User: The target is an MmcQ/YjbR family DNA-binding protein from Actinomycetes: MTAPGIAAYCLGLNGTSEDTPFPRSPGLTVFKVGGRIFAFCALGELPLKISLKCDPDDALRLREAHPAVVPGWHLNKRHWNTVTVGELPARMVRELIEDSYDLVVAGLPKAERLRLDRA

The starting nanobody, numbered sequentially, is: EVQLVESGGGVVQPGGSLRLSCAASGFTFSSFPMYWYRQAAGIERELIASISKSGYPYYVDSVKGRFTISRDNSENTMYLQMNSLRAEDTGLYYCARRRAGTRSRGISRYYWGQGTLVTVSS

Predicted starting complex, target first:
């Protein structure tokens, strides 16, 4: 996946927005849902890396199985991974993005979760 | 309730074209991204294309340049124009909308239509 592809996929999830909230790291983009970050990505840097929330047991398993998956930088290492995008199948990167989004949504207040899925 | 109804599948020769439609109801269609998946016999469903609520497309590599996803929010309908069809494009084509706030993974993350069959054969 490319940097535009990452941004398009993240922003294609319902209720998402993009922000650059770190003055000391102006190239670091965050993707949010319900005011909470589910992805960090320096879209202009190579190799392309994305930091994603992950279930703690899955995070350990992924790091053991994939050199491209390491503990999240400046993040809770139990719950966050940093992924080198070009070193994984695009299907796997998309699934990891969706896992992170759903973990963050699961932590939102019930009214907000219902609004995101409202018919 | 969320309902998705695919149509437009059929039998076509290699190199041919088909246009699929997905009629959506039971939710505010214009507020949601929409997805096309396909399933060949003996294989898991695979994403082929998605479209944001504003109409920005995403394609997997195997269909880029051959397939075009679009939506008409006034008709609550998503489309898939399929050109230069190949034998490996044969399968059931599903329209999907993502669930939010689900603990489910994989295909359980979506609301699904019934599928429309596309057969590419000589």
């Amino acid at each position: 996946m490319t940097a535009p592809g990452i941004a398009a996929y993240c922003l294609g999830l319902n209720g998402t927005s993009e922000d650059t909230p770190f003055p000391r790291s102006p190239g670091l983009t965050v993707f949010k849902v319900g005011g909470r970050i589910f992805a960090f990505c320096a879209l202009g840097e190579l190799p392309l890396k994305i930091s994603l929330k992950c279930d703690p047991d899955d995070a350990l398993r992924l790091r053991e199985a994939h050199p491209a998956v390491v503990p999240g930088w400046h993040l809770n290492k139990r719950h966050w991974n940093t992924v080198t995008v070009g070193e994984l199948p695009a299907r796997m990167v998309r699934e990891l993005i969706e896992d992170s989004y759903d973990l963050v949504v699961a932590g939102l207040p019930k009214a907000e979760r219902l609004r995101l899925d409202r018919a | 309730e969320v309902q998705l109804v695919e149509s437009g599948g059929g039998v076509v020769q290699p190199g041919g074209s088909l246009r699929l439609s997905c009629a959506a109801s039971g939710f505010t269609f214009s507020s949601f991204p929409m997805y096309w998946y396909r399933q060949a016999a003996g294989i898991e469903r695979e994403l082929i294309a998605s479209i944001s609520k504003s109409g920005y497309p995403y394609y997997v590599d195997s269909v880029k340049g051959r397939f075009t996803i679009s939506r008409d929010n006034s008709e609550n309908t998503m489309y898939l124009q399929m050109n230069s069809l190949r034998a490996e494009d044969t399968g059931l084509y599903y329209c999907a909308r993502r669930r939010a706030g689900t603990r489910s993974r994989g295909i359980s993350r979506y609301y699904w239509g019934q599928g429309t069959l596309v057969t590419v054969s000589s």

Reply: All structures and binding outcomes here are computed predictions, not measurements.

User: What does Tyr58Trp/Arg97Tyr/Arg109Tyr do to the nanobody?

Reply: Tyr58 in CDR2 touches target Met1, Tyr9 and Arg94. In CDR3, Arg97 forms a salt bridge with target Asp117, and Arg109 with Glu98, Asp99 and Asp102. Predicted binding is greatly reduced, so the starting design remains the parent. The variant cannot be placed reliably; lost charge pairing may contribute.

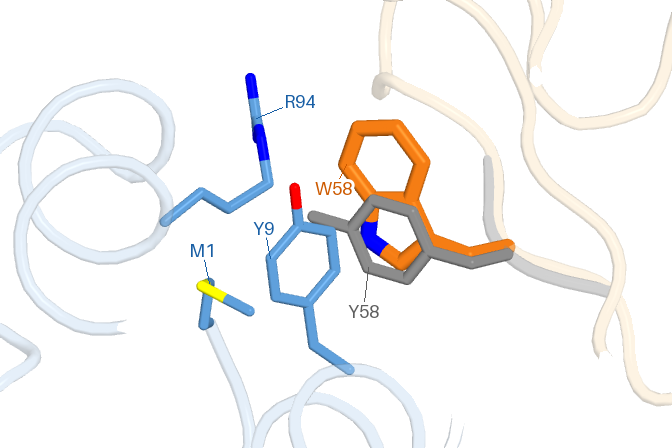
Tyr58Trp is overlaid on the parent's pose, with the old side chain gray, the new orange, and target Met1, Tyr9 and Arg94 blue. Here and below, any dashes link polar atoms that lie close in one sampled model; only those that persist from model to model count as bonds in the text.

User: And Pro33Met?

Reply: Pro33 in CDR1 rests against target Gly12, Leu13 and Asn14. The replacement is predicted to weaken binding and is dropped. With the docking uncertain, contacts offer no explanation.

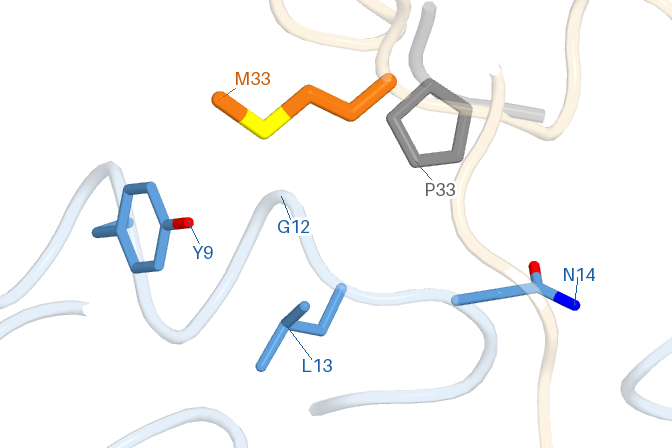
Pro33Met is shown with target Tyr9, Gly12, Leu13 and Asn14.

User: What about Arg105Tyr/Tyr111His?

Reply: In CDR3, Arg105 pairs with target Asp58, while Tyr111 grazes Asp117. This is a far poorer predicted binder, with no dependable placement. Losing the salt bridge is one possible cause.

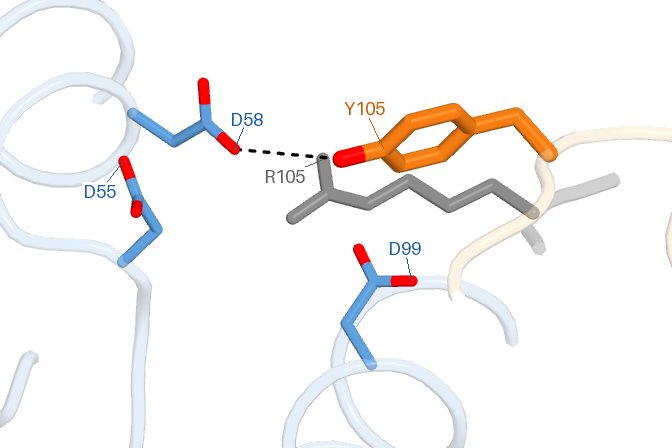
Arg105Tyr appears with target Asp55, Asp58 and Asp99.

User: How does Phe32Asn/Arg98Tyr fare?

Reply: Phe32 in CDR1 lies against target Asp117 and Arg118. Arg98 in CDR3 touches target Leu13 and pairs with Glu98 and Asp102. Predicted binding falls sharply, and no clear docking emerges. Removing either the ring at 32 or the charge at 98 could be responsible.

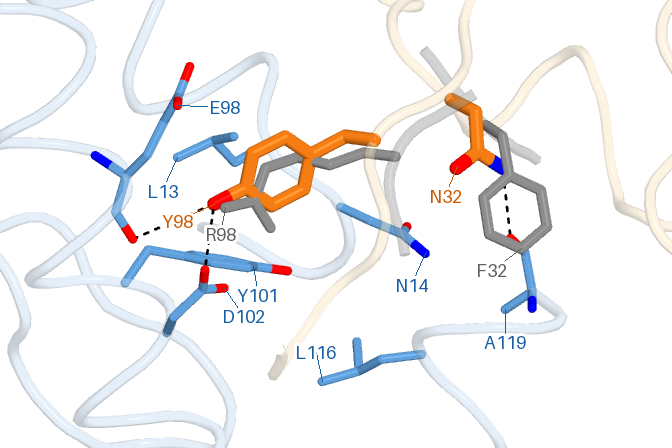
Phe32Asn/Arg98Tyr is shown with target Leu13, Asn14, Glu98 and Asp102.

User: What happens with Ala100Leu?

Reply: Ala100 in CDR3 touches target Leu116 and Asp117, its backbone hydrogen-bonding to the latter. The replacement is predicted to weaken binding greatly. The complex is uncertain, but the loop as it stands may not accommodate a larger side chain.

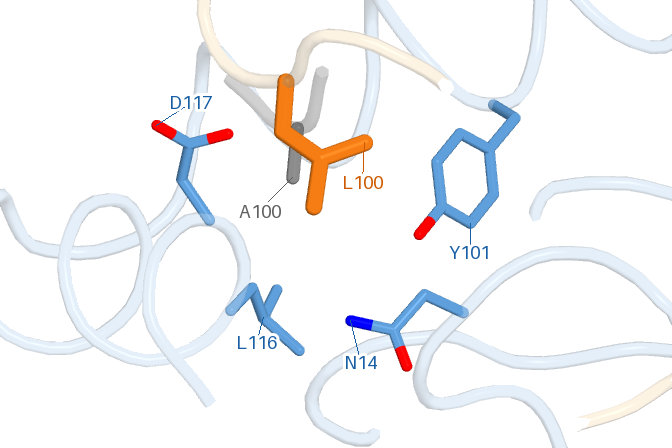
Ala100Leu appears with target Asn14, Tyr101, Leu116 and Asp117.

User: And Ser104His/Arg109Asn?

Reply: Ser104 in CDR3 has no lasting contact, whereas Arg109 pairs with target Glu98, Asp99 and Asp102. Predicted binding is much reduced, without a trustworthy pose. Neutral asparagine probably suits this acidic patch less well, though histidine could share the blame.

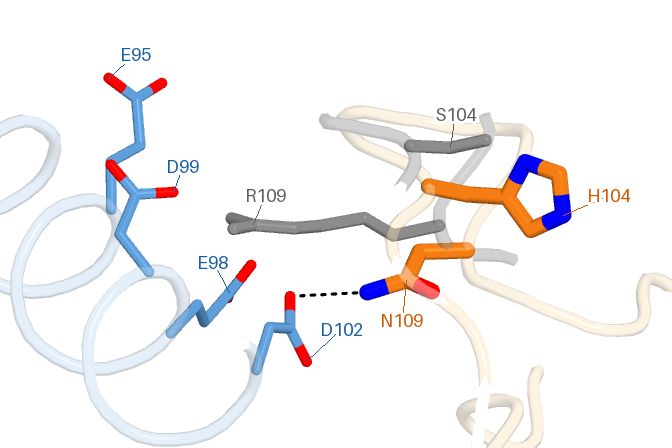
Ser104His/Arg109Asn is shown with target Glu95, Glu98, Asp99 and Asp102.

User: What does Tyr58Trp do alone?

Reply: Tyr58 lies against target Met1, Tyr9 and Arg94, hydrogen-bonding to the arginine. Tryptophan makes a far poorer predicted binder, so the parent stays. Its contacts are uncertain; the larger ring may fail to reproduce tyrosine's fit and hydrogen bond.

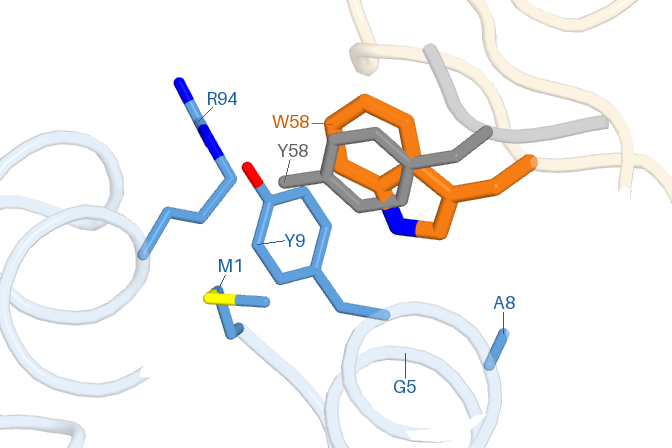
Tyr58Trp appears with target Met1, Ala8, Tyr9 and Arg94.

User: How about Arg99Asn/Tyr111Arg?

Reply: Both CDR3 residues brush target Asp117, and Arg99 also grazes Asp102. Predicted binding is improved, and this becomes the parent. Asn99 only skims target Asp117, Arg111 has no persistent partner, and binder Arg97 loses its salt bridge, so the contacts do not explain the gain.

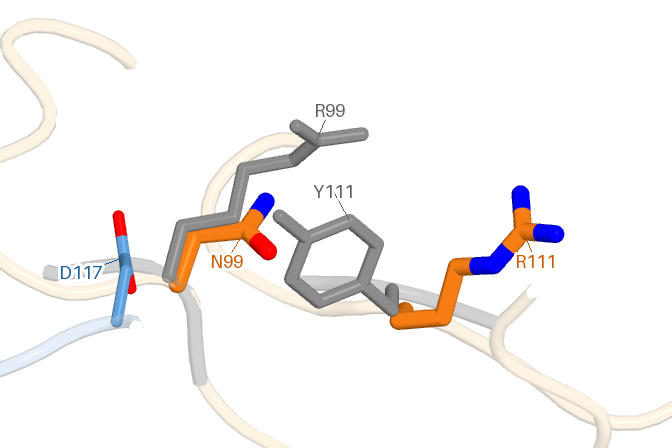
Arg99Asn/Tyr111Arg is shown with target Asp117.

User: What about Ala100Leu/Gly101Leu/Arg103Pro?

Reply: Ala100 sits against target Leu116 and Asp117. Further along CDR3, Gly101 lightly touches target Tyr101, Asp102 and Val105, and Arg103 grazes Ala106. The combination is predicted to strengthen binding and is carried forward.

The nanobody shifts. Leu100 keeps alanine's contacts and adds target Asn14, Tyr101 and Val105. Leu101 meets target Lys110, Arg113, Leu114 and Asp117, with a backbone hydrogen bond to Arg113, while Pro103 rests on target Asp102, Val105, Ala106 and Arg113. Binder Ser31 and Tyr35 gain hydrogen bonds to target Asn14 and Glu98, respectively, although framework Glu44 loses its salt bridge to target Arg91.

Broader nonpolar packing against the target's helices probably helps, and proline may stiffen the loop. Since Ala100Leu alone was unfavorable, its effect appears to depend on the surrounding replacements.

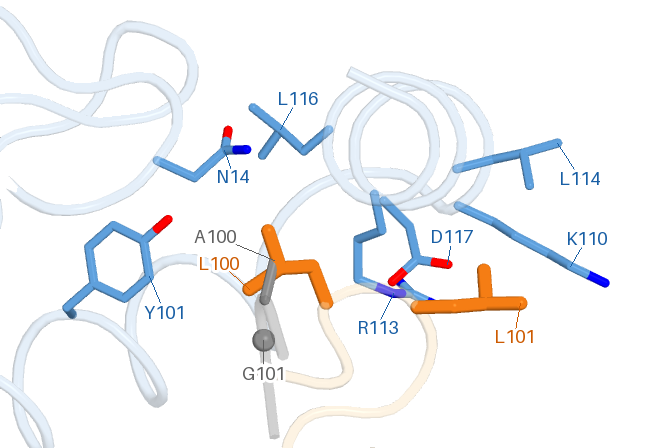
Ala100Leu/Gly101Leu appears with target Asn14, Tyr101, Arg113, Leu114, Leu116 and Asp117.

User: What does Pro33Met do in this parent?

Reply: Pro33 now touches only target Leu13. This time the variant is a better predicted binder and becomes the parent. Met33 keeps that contact and reaches target Tyr9, while binder Arg98 gains packing against target Asp102. The shifted pose plausibly lets the long, flexible side chain fit this hydrophobic patch.

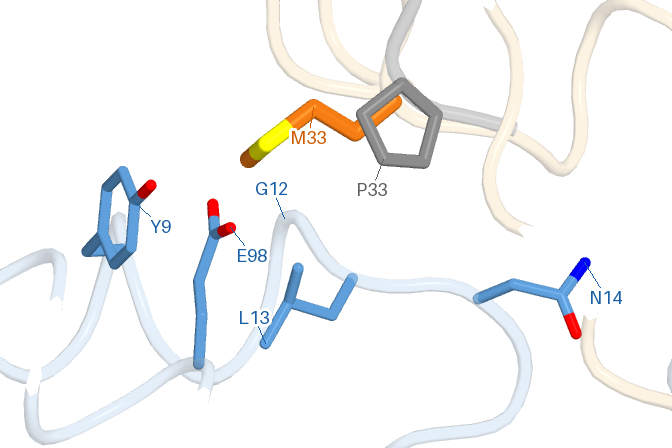
Pro33Met is shown with target Tyr9, Gly12, Leu13, Asn14 and Glu98.

User: And Arg98Lys/Tyr110Phe/Arg111Phe?

Reply: Arg98 pairs with target Glu98 and Asp102 and touches Tyr101. Tyr110 skims target Glu98, and Arg111 now pairs with target Asp117, close to the like-charged Arg118. Predicted binding is essentially unchanged, and the parent is retained.

Lys98 preserves the salt bridges, suggesting that positive charge is what matters there. Phe110 has no stable contact, Phe111 only brushes target Asp117, and binder Leu101 loses packing against target Arg113. At binder position 111, lost attraction and relieved repulsion may cancel.

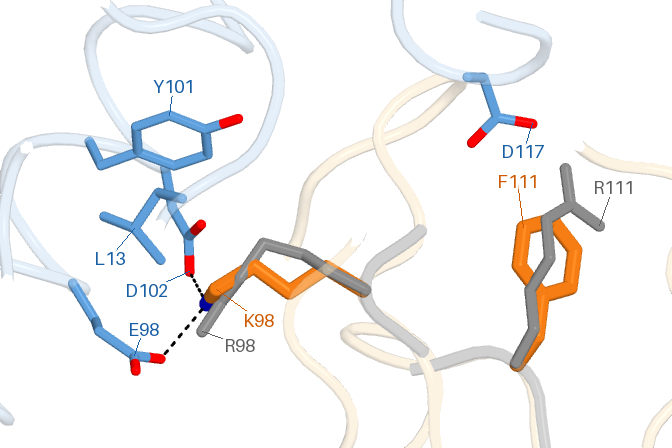
Arg98Lys/Arg111Phe appears with target Glu98, Tyr101, Asp102 and Asp117.

User: How does Met33Pro/Arg105Ser/Arg111Tyr fare?

Reply: Met33 contacts target Tyr9 and Leu13. Arg105 pairs with target Asp55 and Asp58, near Arg61, and binder Arg111 with target Asp117. Predicted binding is reduced.

Pro33 reaches only target Leu13, Ser105 makes no lasting contact, and Tyr111 hydrogen-bonds to target Asp117. Binder Arg98 also loses packing against target Asp102. The preceding Pro33Met trial suggests that giving up methionine explains at least part of the decline.

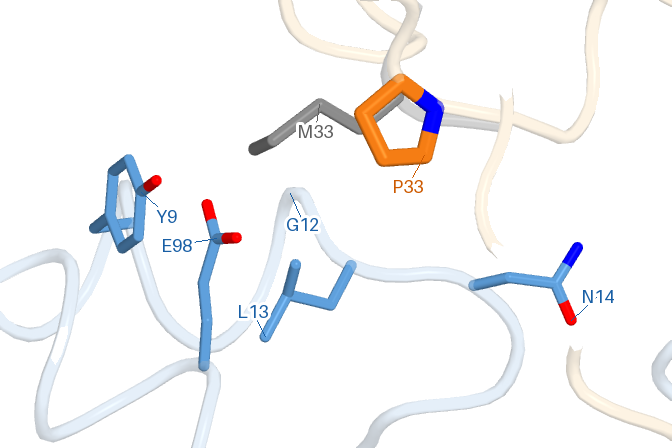
Met33Pro is shown with target Tyr9, Gly12, Leu13 and Asn14.

User: What happens with Phe32Gly/Arg98Asn/Leu101Gln?

Reply: Phe32 touches target Asn14 and Asp117; Arg98 engages target Glu98, Tyr101 and Asp102; and Leu101 lies along target Arg113, Leu114 and Asp117. The result is a much poorer predicted binder with no reliable docking. An aromatic ring, a charge and a nonpolar side chain disappear together, so their effects cannot be separated.

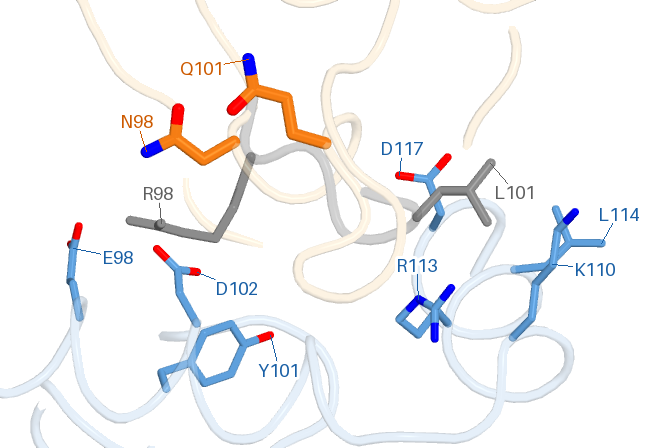
Arg98Asn/Leu101Gln is overlaid on the parent's pose with target Glu98, Asp102, Arg113, Leu114 and Asp117.

User: And Phe27Trp/Arg109Tyr?

Reply: Phe27 in CDR1 now just grazes target Asp117 and Arg118, while Arg109 pairs with target Asp99 and Asp102. These replacements are predicted to weaken binding greatly.

Trp27 only brushes target Arg118. Tyr109 touches and hydrogen-bonds to target Asp102 but cannot form salt bridges. Binder Arg105 picks up target Asp99, yet binder Ser31 and Tyr35 lose their hydrogen bonds, and Met33 leaves target Leu13. Every trial removing Arg109 fares badly, which implicates its charge, though none changes it alone.

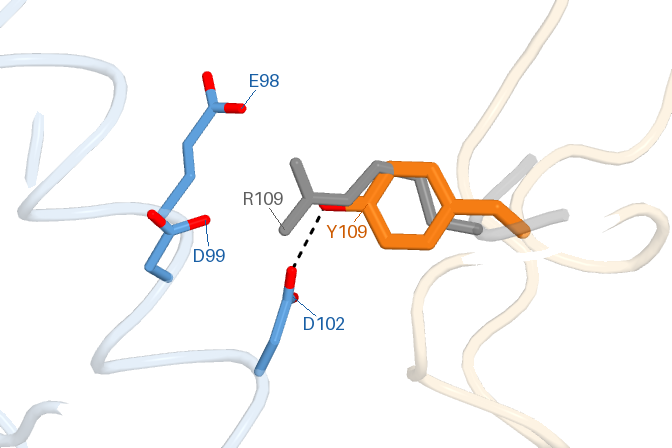
Arg109Tyr appears with target Glu98, Asp99 and Asp102.

User: What about Met33Lys/Tyr58Gln/Arg105Tyr?

Reply: Met33 rests on target Tyr9 and Leu13, Tyr58 on target Tyr9 and Arg94, and Arg105 pairs with target Asp55 and Asp58. Predicted binding drops steeply, leaving the placement unresolved. Possible causes include putting a charge against a hydrophobic patch, removing an aromatic contact and breaking salt bridges.

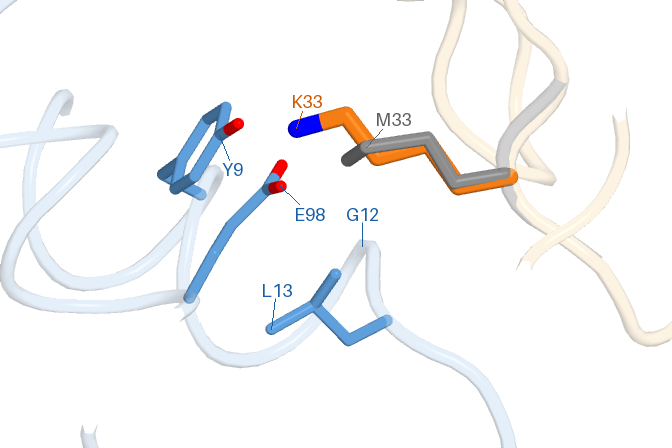
Met33Lys is overlaid on the parent's pose with target Tyr9, Gly12, Leu13 and Glu98.

User: What does Arg97Tyr do alone?

Reply: In this parent, Arg97 again pairs with target Asp117 and also hydrogen-bonds to its backbone. Predicted binding is greatly reduced, and no convincing pose emerges. Tyrosine lacks the charge, but an earlier parent improved while losing that salt bridge, so the ring may also disturb the base of CDR3.

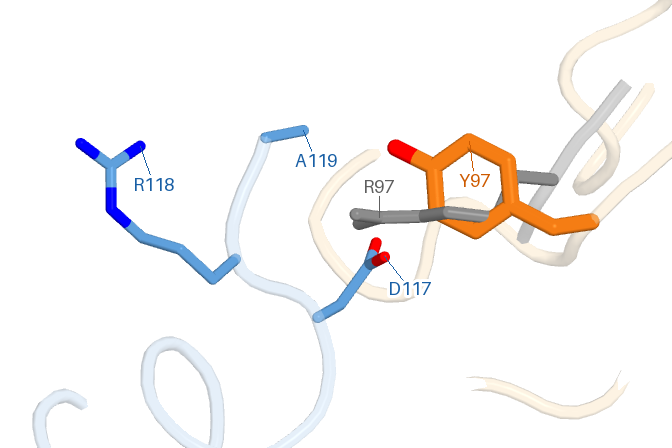
Arg97Tyr is shown with target Asp117, Arg118 and Ala119.

User: Which design is best overall?

Reply: The one carrying Pro33Met/Arg99Asn/Ala100Leu/Gly101Leu/Arg103Pro/Tyr111Arg, a far better predicted binder than the start, with a confidently modelled interface: EVQLVESGGGVVQPGGSLRLSCAASGFTFSSFMMYWYRQAAGIERELIASISKSGYPYYVDSVKGRFTISRDNSENTMYLQMNSLRAEDTGLYYCARRNLLTPSRGISRYRWGQGTLVTVSS

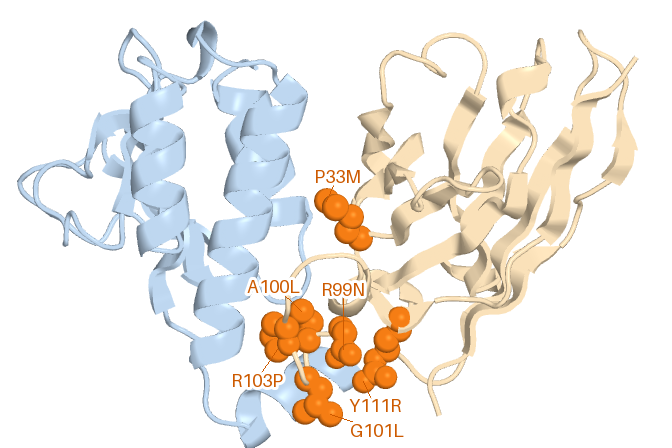
The final complex shows the target in pale blue, the binder in pale orange and the replaced side chains as orange spheres.

User: What does this target want from a binder?

Reply: The predictions favor positive CDR3 side chains facing the target's acids: Arg97 at Asp117, arginine or lysine at binder position 98 for Glu98 and Asp102, Arg109 at Asp99 and Asp102, and probably Arg105 at Asp55 and Asp58. Of these, only Arg97 is tested alone.

They also favor binder Leu100, Leu101 and Pro103 as a set, packing against the target's helical surface from Tyr101 to Asp117. With that loop in place, Met33 suits target Tyr9 and Leu13, while binder Tyr58 covers target Tyr9 and Arg94. Binder positions 110 and 111 appear more tolerant.

The predictions argue against neutral replacements at binder positions 97, 98, 105 and 109, against tryptophan at 58 and, less certainly, against removing Phe32. They also disfavor adding Met33 or Leu100 singly to the starting nanobody, since both appear to need the reshaped CDR3.